The target was a hemerythrin-like domain-containing protein from Sulfurimonadaceae, possibly a single domain of a longer chain. The binder was a nanobody (VHH) of 119 residues, numbered here sequentially and not by an antibody scheme.

Target sequence: MIDFAQLPKVAYEEMNQVHAEEVELLNRLEVLLSVPAVDSDAVDAVLEEMMVHTRGHFGNEERLMREVGFPAYPMHQGEHARALNEMQFVIADWRNRLDKVALRSYFLETIPAWLHQHIATMDTMTARFICMHKGC

Starting nanobody: QVKLQESGGGLVQPGESLTLSCAVSVRISDLMMIGWYRQAPGKQREMVASIFPGGLLYYLDSVKGRFTVSRDNTKNTVKLQMNSLKPEDTAIYYCNAVKAGEYELADYWGQGTQVTVSS

The two are predicted to dock like this:
């Protein structure tokens, strides 16, 4: 189980709530992948929910960055685009190959590590700048 | 560990200019942000001018057109050119750098340099 309490918190509370929701989705995926005979339809449903949630989350952060004129918006948006493209590729590979070991490695090892680093660096800087303009 | 040392502060009359300099102990290109904050007596510290990755700049509205932030990667310094100085620009000016580690964001601050614009 991925522990939400171990993710950094940022100054803009709405982002913290969304990050908690991402961890819950990752934990649901972990349960589905922990059985010998994986229910691929149930896995696909959680992966679709994760993609919808992630696109919404990144889009909202990018909107906030534009609203406040965040100077590092291109760098932050670029990392969002890179991560989304990578997730889409891994999901497509899973749907073609049903390789649960590769899917588990990506979503339960690579993504949690990326999420921690992204929140601790880019989201932290972004949240500070948002709060400078909007108050927190 | 990033070390920052400011210089160039002083006492000036309104309308005069000053150049602040900040010596940086790491490559400036390795930083997520570097720039200048100021703090006047009894007020909150505020971001004045900063350089973000890709050379993208921030300026506080009250200093736009008067202040210019720049970097010299050869000398590893960041400068703040302050023109048309006003009494309300009186403050301690701090160099600030933000470095992104693998799993952390760290702020570094200089000791500050006093800028006083006589009223």
């Amino acid at each position: 189980m991925i522990d939400f309490a171990q993710l950094p918190k940022v100054a803009y509370e709405e982002m913290n709530q969304v990050h908690a929701e991402e961890v819950e989705l990752l934990n649901r995926l972990e349960v589905l992948l922990s059985v010998p005979a994986v229910d691929s339809d149930a896995v696909d449903a959680v992966l679709e929910e994760m993609m919808v949630h992630t696109r919404g989350h990144f889009g909202n952060e990018e909107r906030l960055m534009r609203e406040v004129g965040f100077p590092a918006y291109p760098m932050h948006q670029g990392e969002h685009a890179r991560a989304l493209n990578e997730m889409q590729f891994v999901i497509a590979d899973w749907r073609n190959r049903l390789d649960k070991v590769a899917l588990r490695s990506y979503f339960l090892e690579t993504i949690p590590a990326w999420l921690h680093q992204h929140i601790a660096t880019m989201d932290t800087m972004t949240a500070r700048f948002i709060c400078m303009h909007k108050g927190c | 560990q990033v070390k920052l040392q400011e210089s160039g502060g002083g006492l000036v009359q309104p309308g005069e200019s000053l150049t602040l300099s900040c010596a940086v102990s790491v490559r400036i290109s390795d930083l997520m942000m570097i720039g200048w904050y100021r703090q006047a007596p009894g007020k909150q510290r505020e971001m004045v001018a900063s350089i973000f990755p890709g050379g993208l700049l921030y300026y506080l509205d009250s200093v736009k057109g008067r202040f210019t932030v720049s970097r010299d990667n050869t000398k590893n310094t960041v400068k703040l050119q302050m023109n048309s100085l006003k009494p309300e620009d009186t403050a301690i000016y701090y160099c600030n750098a933000v470095k992104a580690g693998e799993y952390e964001l760290a702020d570094y601050w200089g000791q500050g340099t006093q800028v006083t614009v006589s009223s």

The site lay mainly along a helical stretch of the target, from A113 to H133, with further surface supplied by the loop residues F70, P71 and A72 and by nearby P74 and M75. The nanobody's CDR2 faced the loop region and F129, while its CDR3 ran along the helical stretch.

Every structure and outcome described here was computed, so all statements about binding are predictions and not measurements. Each variant was made from, and compared with, the best design so far, called the parent.

## Variant 1: Y103F

Y103F removed the hydroxyl from a CDR3 tyrosine that rested against the target's H116 and Q117. The edit was predicted to be neutral, and the parent was retained. F103 still met H116 but no longer Q117, which suggested that the hydroxyl and the Q117 contact contributed little.

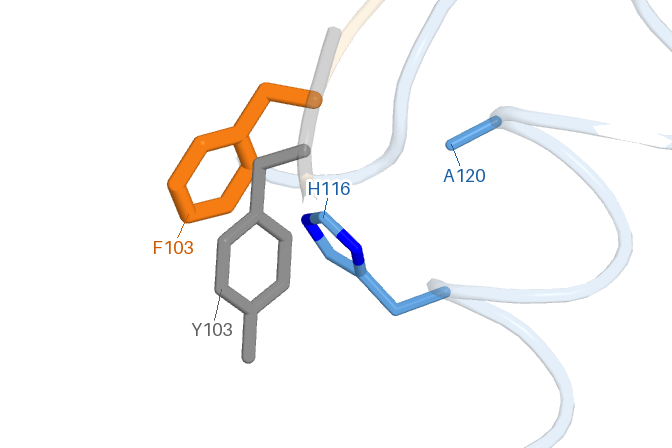
Y103F beside target H116 and A120, with the old binder laid onto the new pose; in close-ups the old side chain is gray, the new one orange and the target's residues blue. In every panel, a dashed line is a polar contact in that particular model; the text goes by what most predictions agree on, which may be fewer bonds.

## Variant 2: D107S

The binder's D107, in CDR3, formed a salt bridge with target R128. Its replacement in D107S was computed to be strongly unfavorable, and the edit was dropped. No reliable binding pose emerged. Serine can accept a hydrogen bond but is short and uncharged, so the likely cause was the loss of a carboxylate to pair with the arginine.

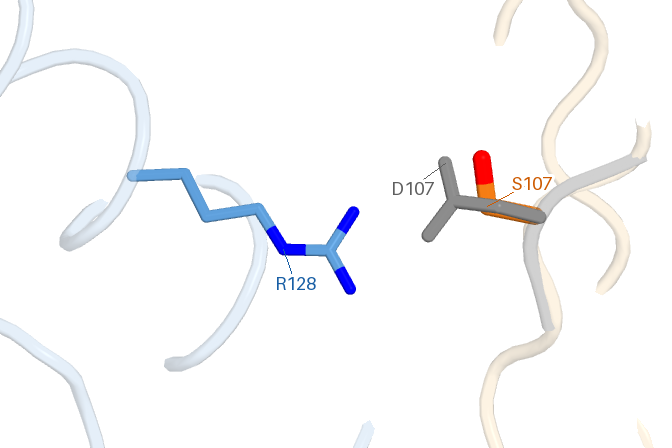
D107S and target R128, with the variant laid onto the parent's pose.

## Variant 3: F52W and Y58F

Two aromatic residues of CDR2 changed together in F52W and Y58F. F52 had lain against the target's P71 and A72, and Y58 against F129 and M132. The pair was predicted to be beneficial, and this variant became the parent.

W52 touched F70, P71, M125 and F129, while F58 stayed on F129. The larger indole appeared to span the nonpolar surface between the target's loop and helix, and the loss of a hydroxyl at 58 may have suited the same oily surroundings. Neither edit was tested alone, so the gain belonged to the pair.

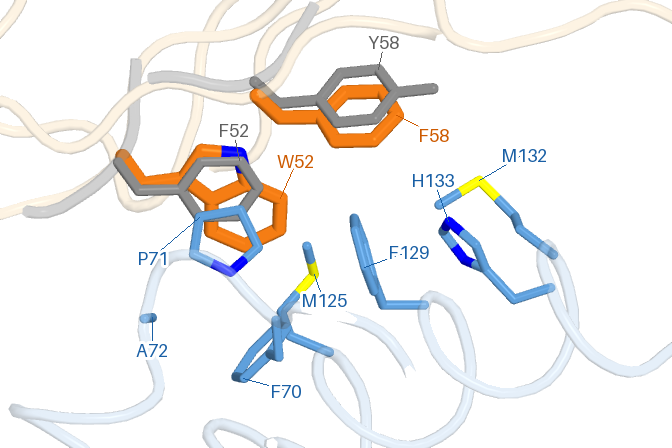
F52W and Y58F with target F70, P71, A72, M125, F129, M132 and H133.

## Variant 4: F58L

F58L put a branched aliphatic side chain in place of the binder ring that leaned on target F129. The change was predicted to be strongly deleterious and was not kept. The nanobody could no longer be placed on the target with confidence. Hydrophobicity alone seemed insufficient here, probably because leucine lacks the reach and flat face with which one aromatic ring meets another.

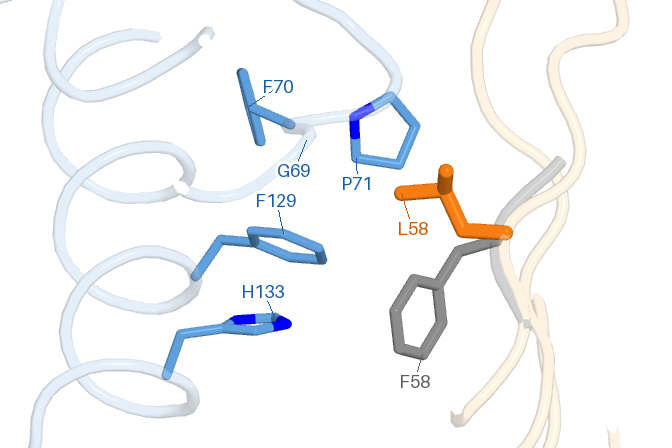
F58L near target F70, P71, F129 and H133, with the variant laid onto the parent's pose.

## Variant 5: L56I and L105Y

L56I altered a CDR2 leucine that touched the target's P71 and P74, and L105Y a CDR3 leucine seated on T121, T124 and M125. Together they were computed to be highly unfavorable, leaving the parent in place. The complex had no dependable pose. Tyrosine was much the larger change and might have crowded the helix, but this variant alone could not separate the two edits.

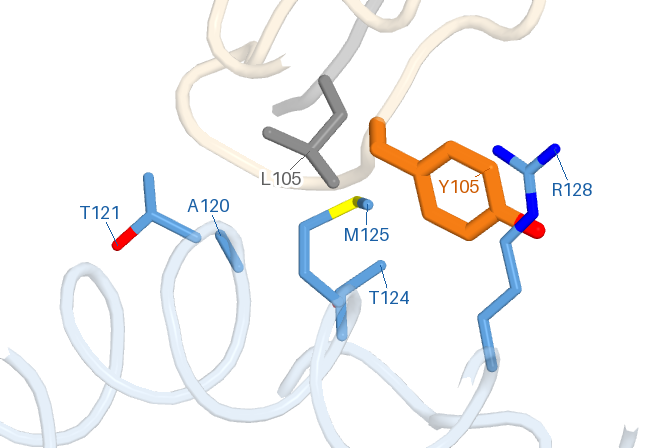
L105Y with target A120, T121, T124, M125 and R128.

## Variant 6: L56I

L56I was next made alone, at the binder position facing target P71 and P74. It was computed to be favorable and was carried forward. I56 touched the same two prolines, so the contacts did not explain the gain. The result did point to L105Y as the damaging edit in variant 5, plausibly because a long, rigid ring did not fit where leucine lay against the helix.

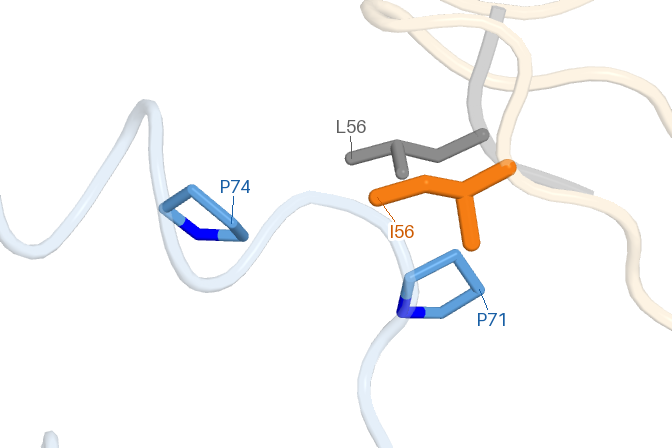
L56I beside target P71 and P74.

## Variant 7: A100I and D107Y

In CDR3, A100I enlarged an alanine that only grazed target T121, and D107Y replaced the salt-bridge partner of R128. The prediction for the pair was strongly deleterious, and both edits were discarded. No credible pose was found. Given variant 2, removal of the negative charge could have accounted for this by itself, so the effect of isoleucine at 100 remained unknown.

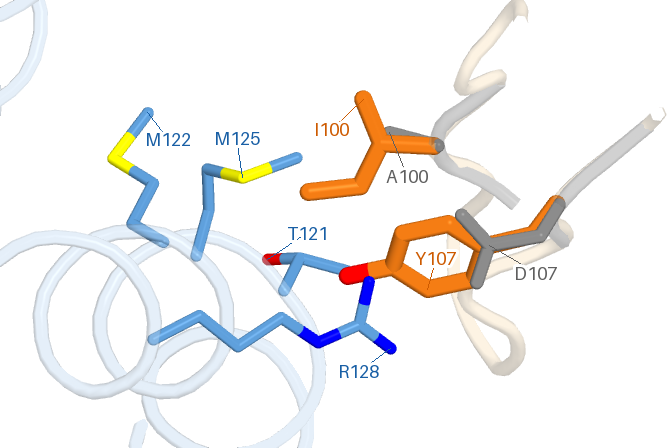
D107Y and A100I near target T121, M122, M125 and R128, with the variant laid onto the parent's pose.

## Variant 8: A100P

A100P introduced proline at the CDR3 position that brushed target T121. This edit was predicted to be deleterious, and the parent stood. P100 made no consistent contact with the target, and the binder's I56, over in CDR2, lost touch with P74. Proline restricts the backbone and removes an amide hydrogen, so it may have reshaped CDR3 and shifted the nanobody's seating.

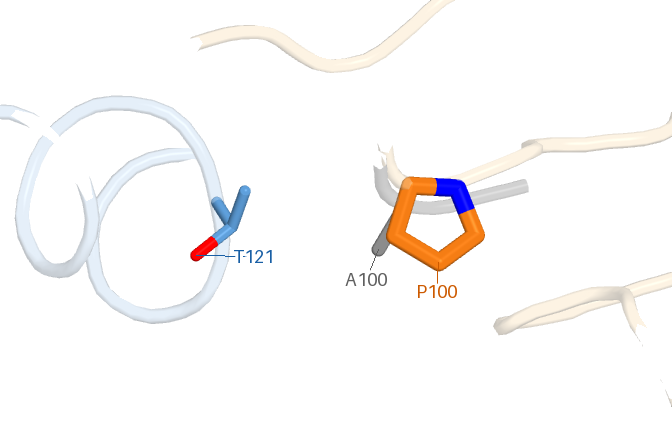
A100P beside target T121.

## Variant 9: F58N

F58N exchanged the binder phenylalanine on target F129 for a small polar amide. Computed to be strongly unfavorable, it was set aside. N58 touched both P71 and F129, although I56 again lost P74. Touching an additional residue did not mean a better fit: the amide probably gave up hydrogen bonds to water without finding replacements on this nonpolar patch. As with leucine, the result suggested a need for a ring.

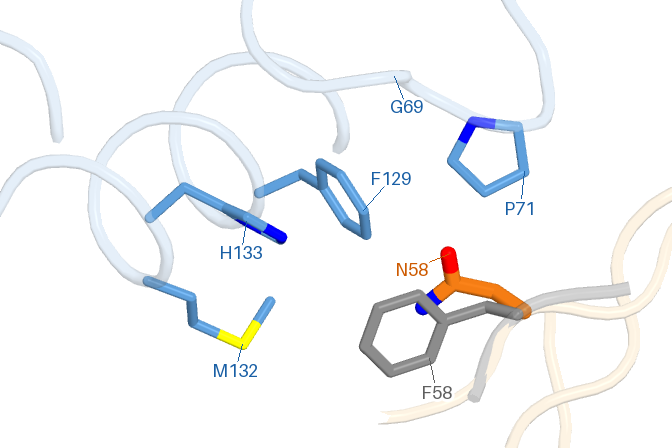
F58N with target G69, P71, F129, M132 and H133.

## Variant 10: F58Y and D107Y

F58Y restored the binder's original tyrosine opposite target F129, while D107Y changed the aspartate paired with R128. The combination was predicted to be severely deleterious and went no further. Its binding pose could not be established. Tyrosine at 58 had been compatible with the starting interface, whereas every variant lacking D107 had lost its pose, making the broken salt bridge the likelier cause.

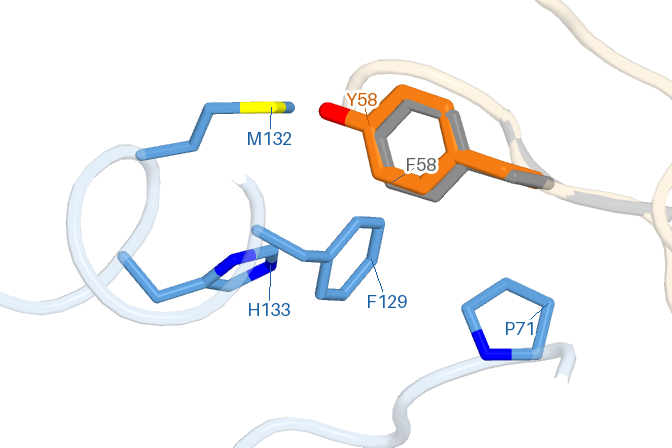
F58Y near target P71, F129, M132 and H133, with the variant laid onto the parent's pose.

## Variant 11: E102Y and L105P

E102Y changed a CDR3 glutamate in marginal contact with the target's Q117 and T121. It came with L105P, at the leucine covering T121, T124 and M125. The two were computed to be strongly unfavorable, and the parent was unchanged.

Y102 settled against H116, and P105 retained only T124. Elsewhere the binder's Y103 lost Q117 and F58 gained P71. Uncovering T121 and M125 while constraining the CDR3 backbone was a plausible cause, though a contribution from the tyrosine could not be excluded.

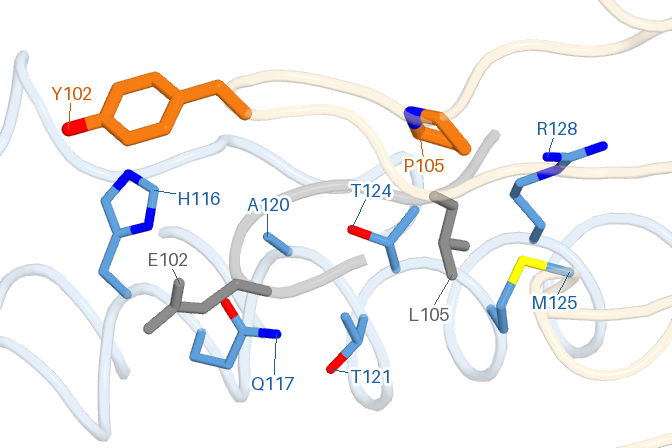
L105P and E102Y with target H116, Q117, A120, T121, T124, M125 and R128.

## Variant 12: I56G and E102I

I56G removed the CDR2 side chain that lay on target P71 and P74, and E102I made the CDR3 residue skirting Q117 and T121 nonpolar. This pair was predicted to be beneficial and gave the new parent.

G56 only grazed P71, and I102 touched Q117 and T121 as lightly as the glutamate had, so the contacts offered no explanation. Glycine may have eased the CDR2 turn, or removing a charge from the rim of the interface may have helped. Neither edit could be credited separately.

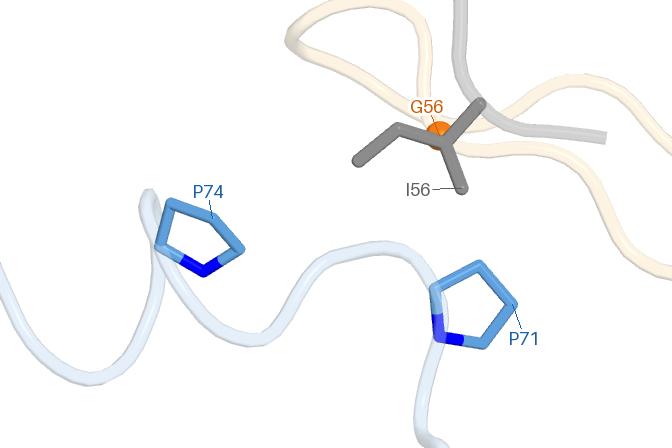
I56G beside target P71 and P74.

## Variant 13: L105V

L105V shortened the binder leucine resting on target T121, T124 and M125. The predicted effect was neutral, so leucine stayed. V105 gave up T124 but kept T121 and M125, the reverse of proline in variant 11. Taken with the tyrosine result, this suggested that the position needed a modest aliphatic side chain able to cover those two residues.

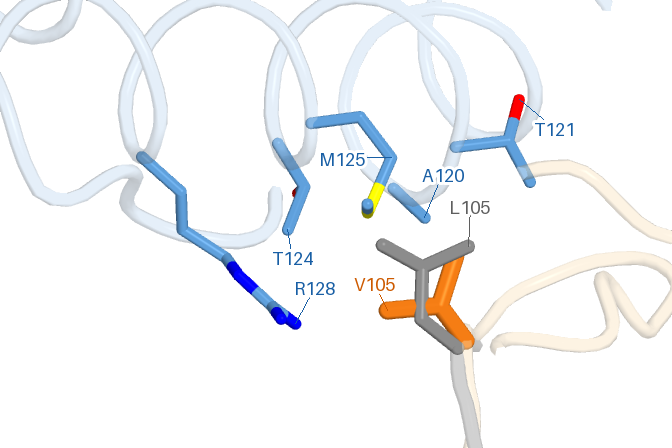
L105V with target A120, T121, T124, M125 and R128.

## Variant 14: P53A and G101D

P53A replaced the CDR2 proline that lay against target M75, and G101D added an acidic side chain to a CDR3 glycine just within reach of T121. The variant was computed to be highly unfavorable and was not adopted.

A53 merely brushed P71, and D101 made faint contact with M75, T121 and M122. The rest of the interface rearranged: the binder's M32 traded T121 for A72, W52 traded A72 for M132, I102 picked up E79, and F58 lost F129. Either a loosened CDR2 or a carboxylate near two methionines could have driven the shift.

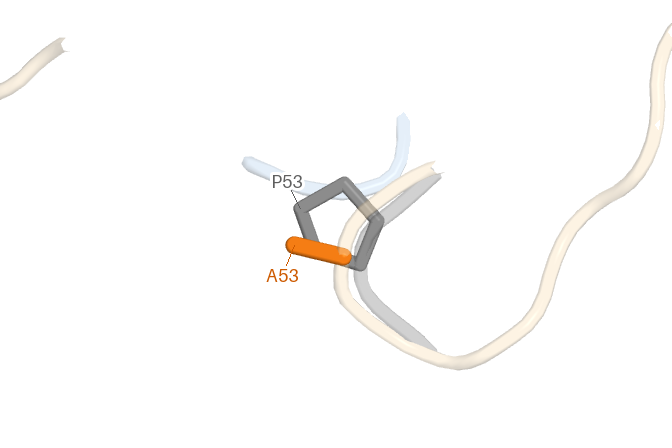
P53A, with the old binder laid onto the new pose and no target residue close enough to be drawn.

## Variant 15: G101R

G101R placed a long, positively charged side chain at the binder glycine bordering target T121. It was predicted to be neutral, and glycine was retained. R101 still made only glancing contact with T121, and its flexible side chain probably extended into solvent. Glycine was thus not essential here, although this did not establish that aspartate had been harmless in variant 14.

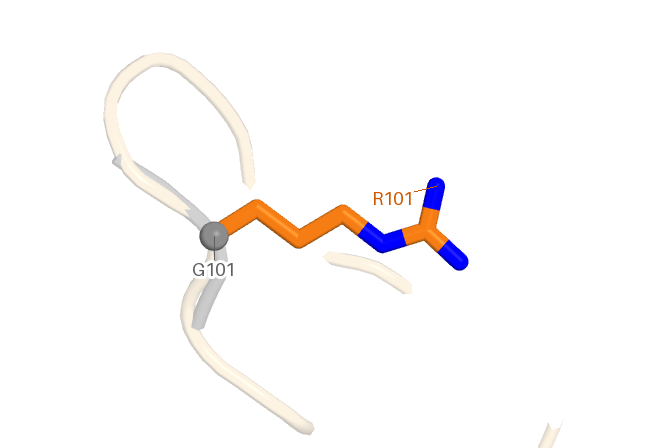
G101R, with no target residue close enough to be drawn.

## The resulting design

The best design overall was variant 12, which differed from the start by F52W, L56G, Y58F and E102I. It was predicted to be far more favorable than the starting nanobody, and its interface was modelled with confidence.

Final nanobody: QVKLQESGGGLVQPGESLTLSCAVSVRISDLMMIGWYRQAPGKQREMVASIWPGGGLFYLDSVKGRFTVSRDNTKNTVKLQMNSLKPEDTAIYYCNAVKAGIYELADYWGQGTQVTVSS

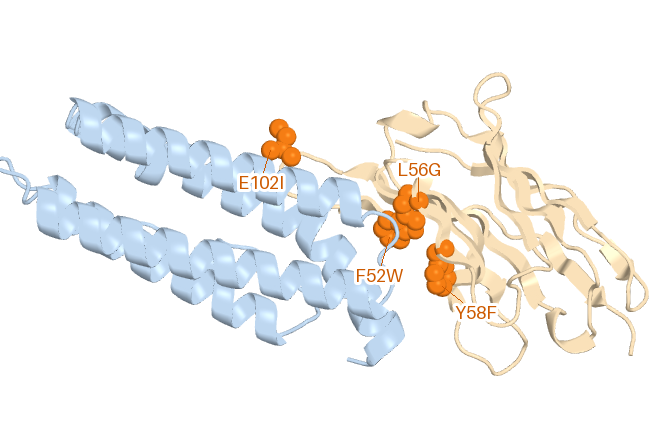
The whole final complex, with the target pale blue, the binder pale orange and the side chains that differ from the start shown as orange spheres.

## What the target asked of a binder

The predictions favored an aromatic cluster at one end of the site and a salt bridge beside it on the helix. In the final model, the binder's W52 covered target F70, P71, A72, M125 and F129, and F58 lay on F129 and M132. D107 paired with R128, and no variant without that aspartate held a reliable pose.

Nonpolar side chains filled out the interface, with the binder's M32, V98 and L105 converging on target M125, M47 on M132, P53 on M75 and A100 on T121. Position 105 suited leucine or valine, and position 103 took either tyrosine or phenylalanine against H116. The rim was more permissive, accepting arginine at 101 and, in combination, glycine at 56 and isoleucine at 102.

The predictions argued against removing the charge at 107, giving up the aromatic ring at 58, placing tyrosine at 105 or putting proline at 100. The pairs E102Y with L105P and P53A with G101D were also best avoided, although the responsible edit in each remained uncertain.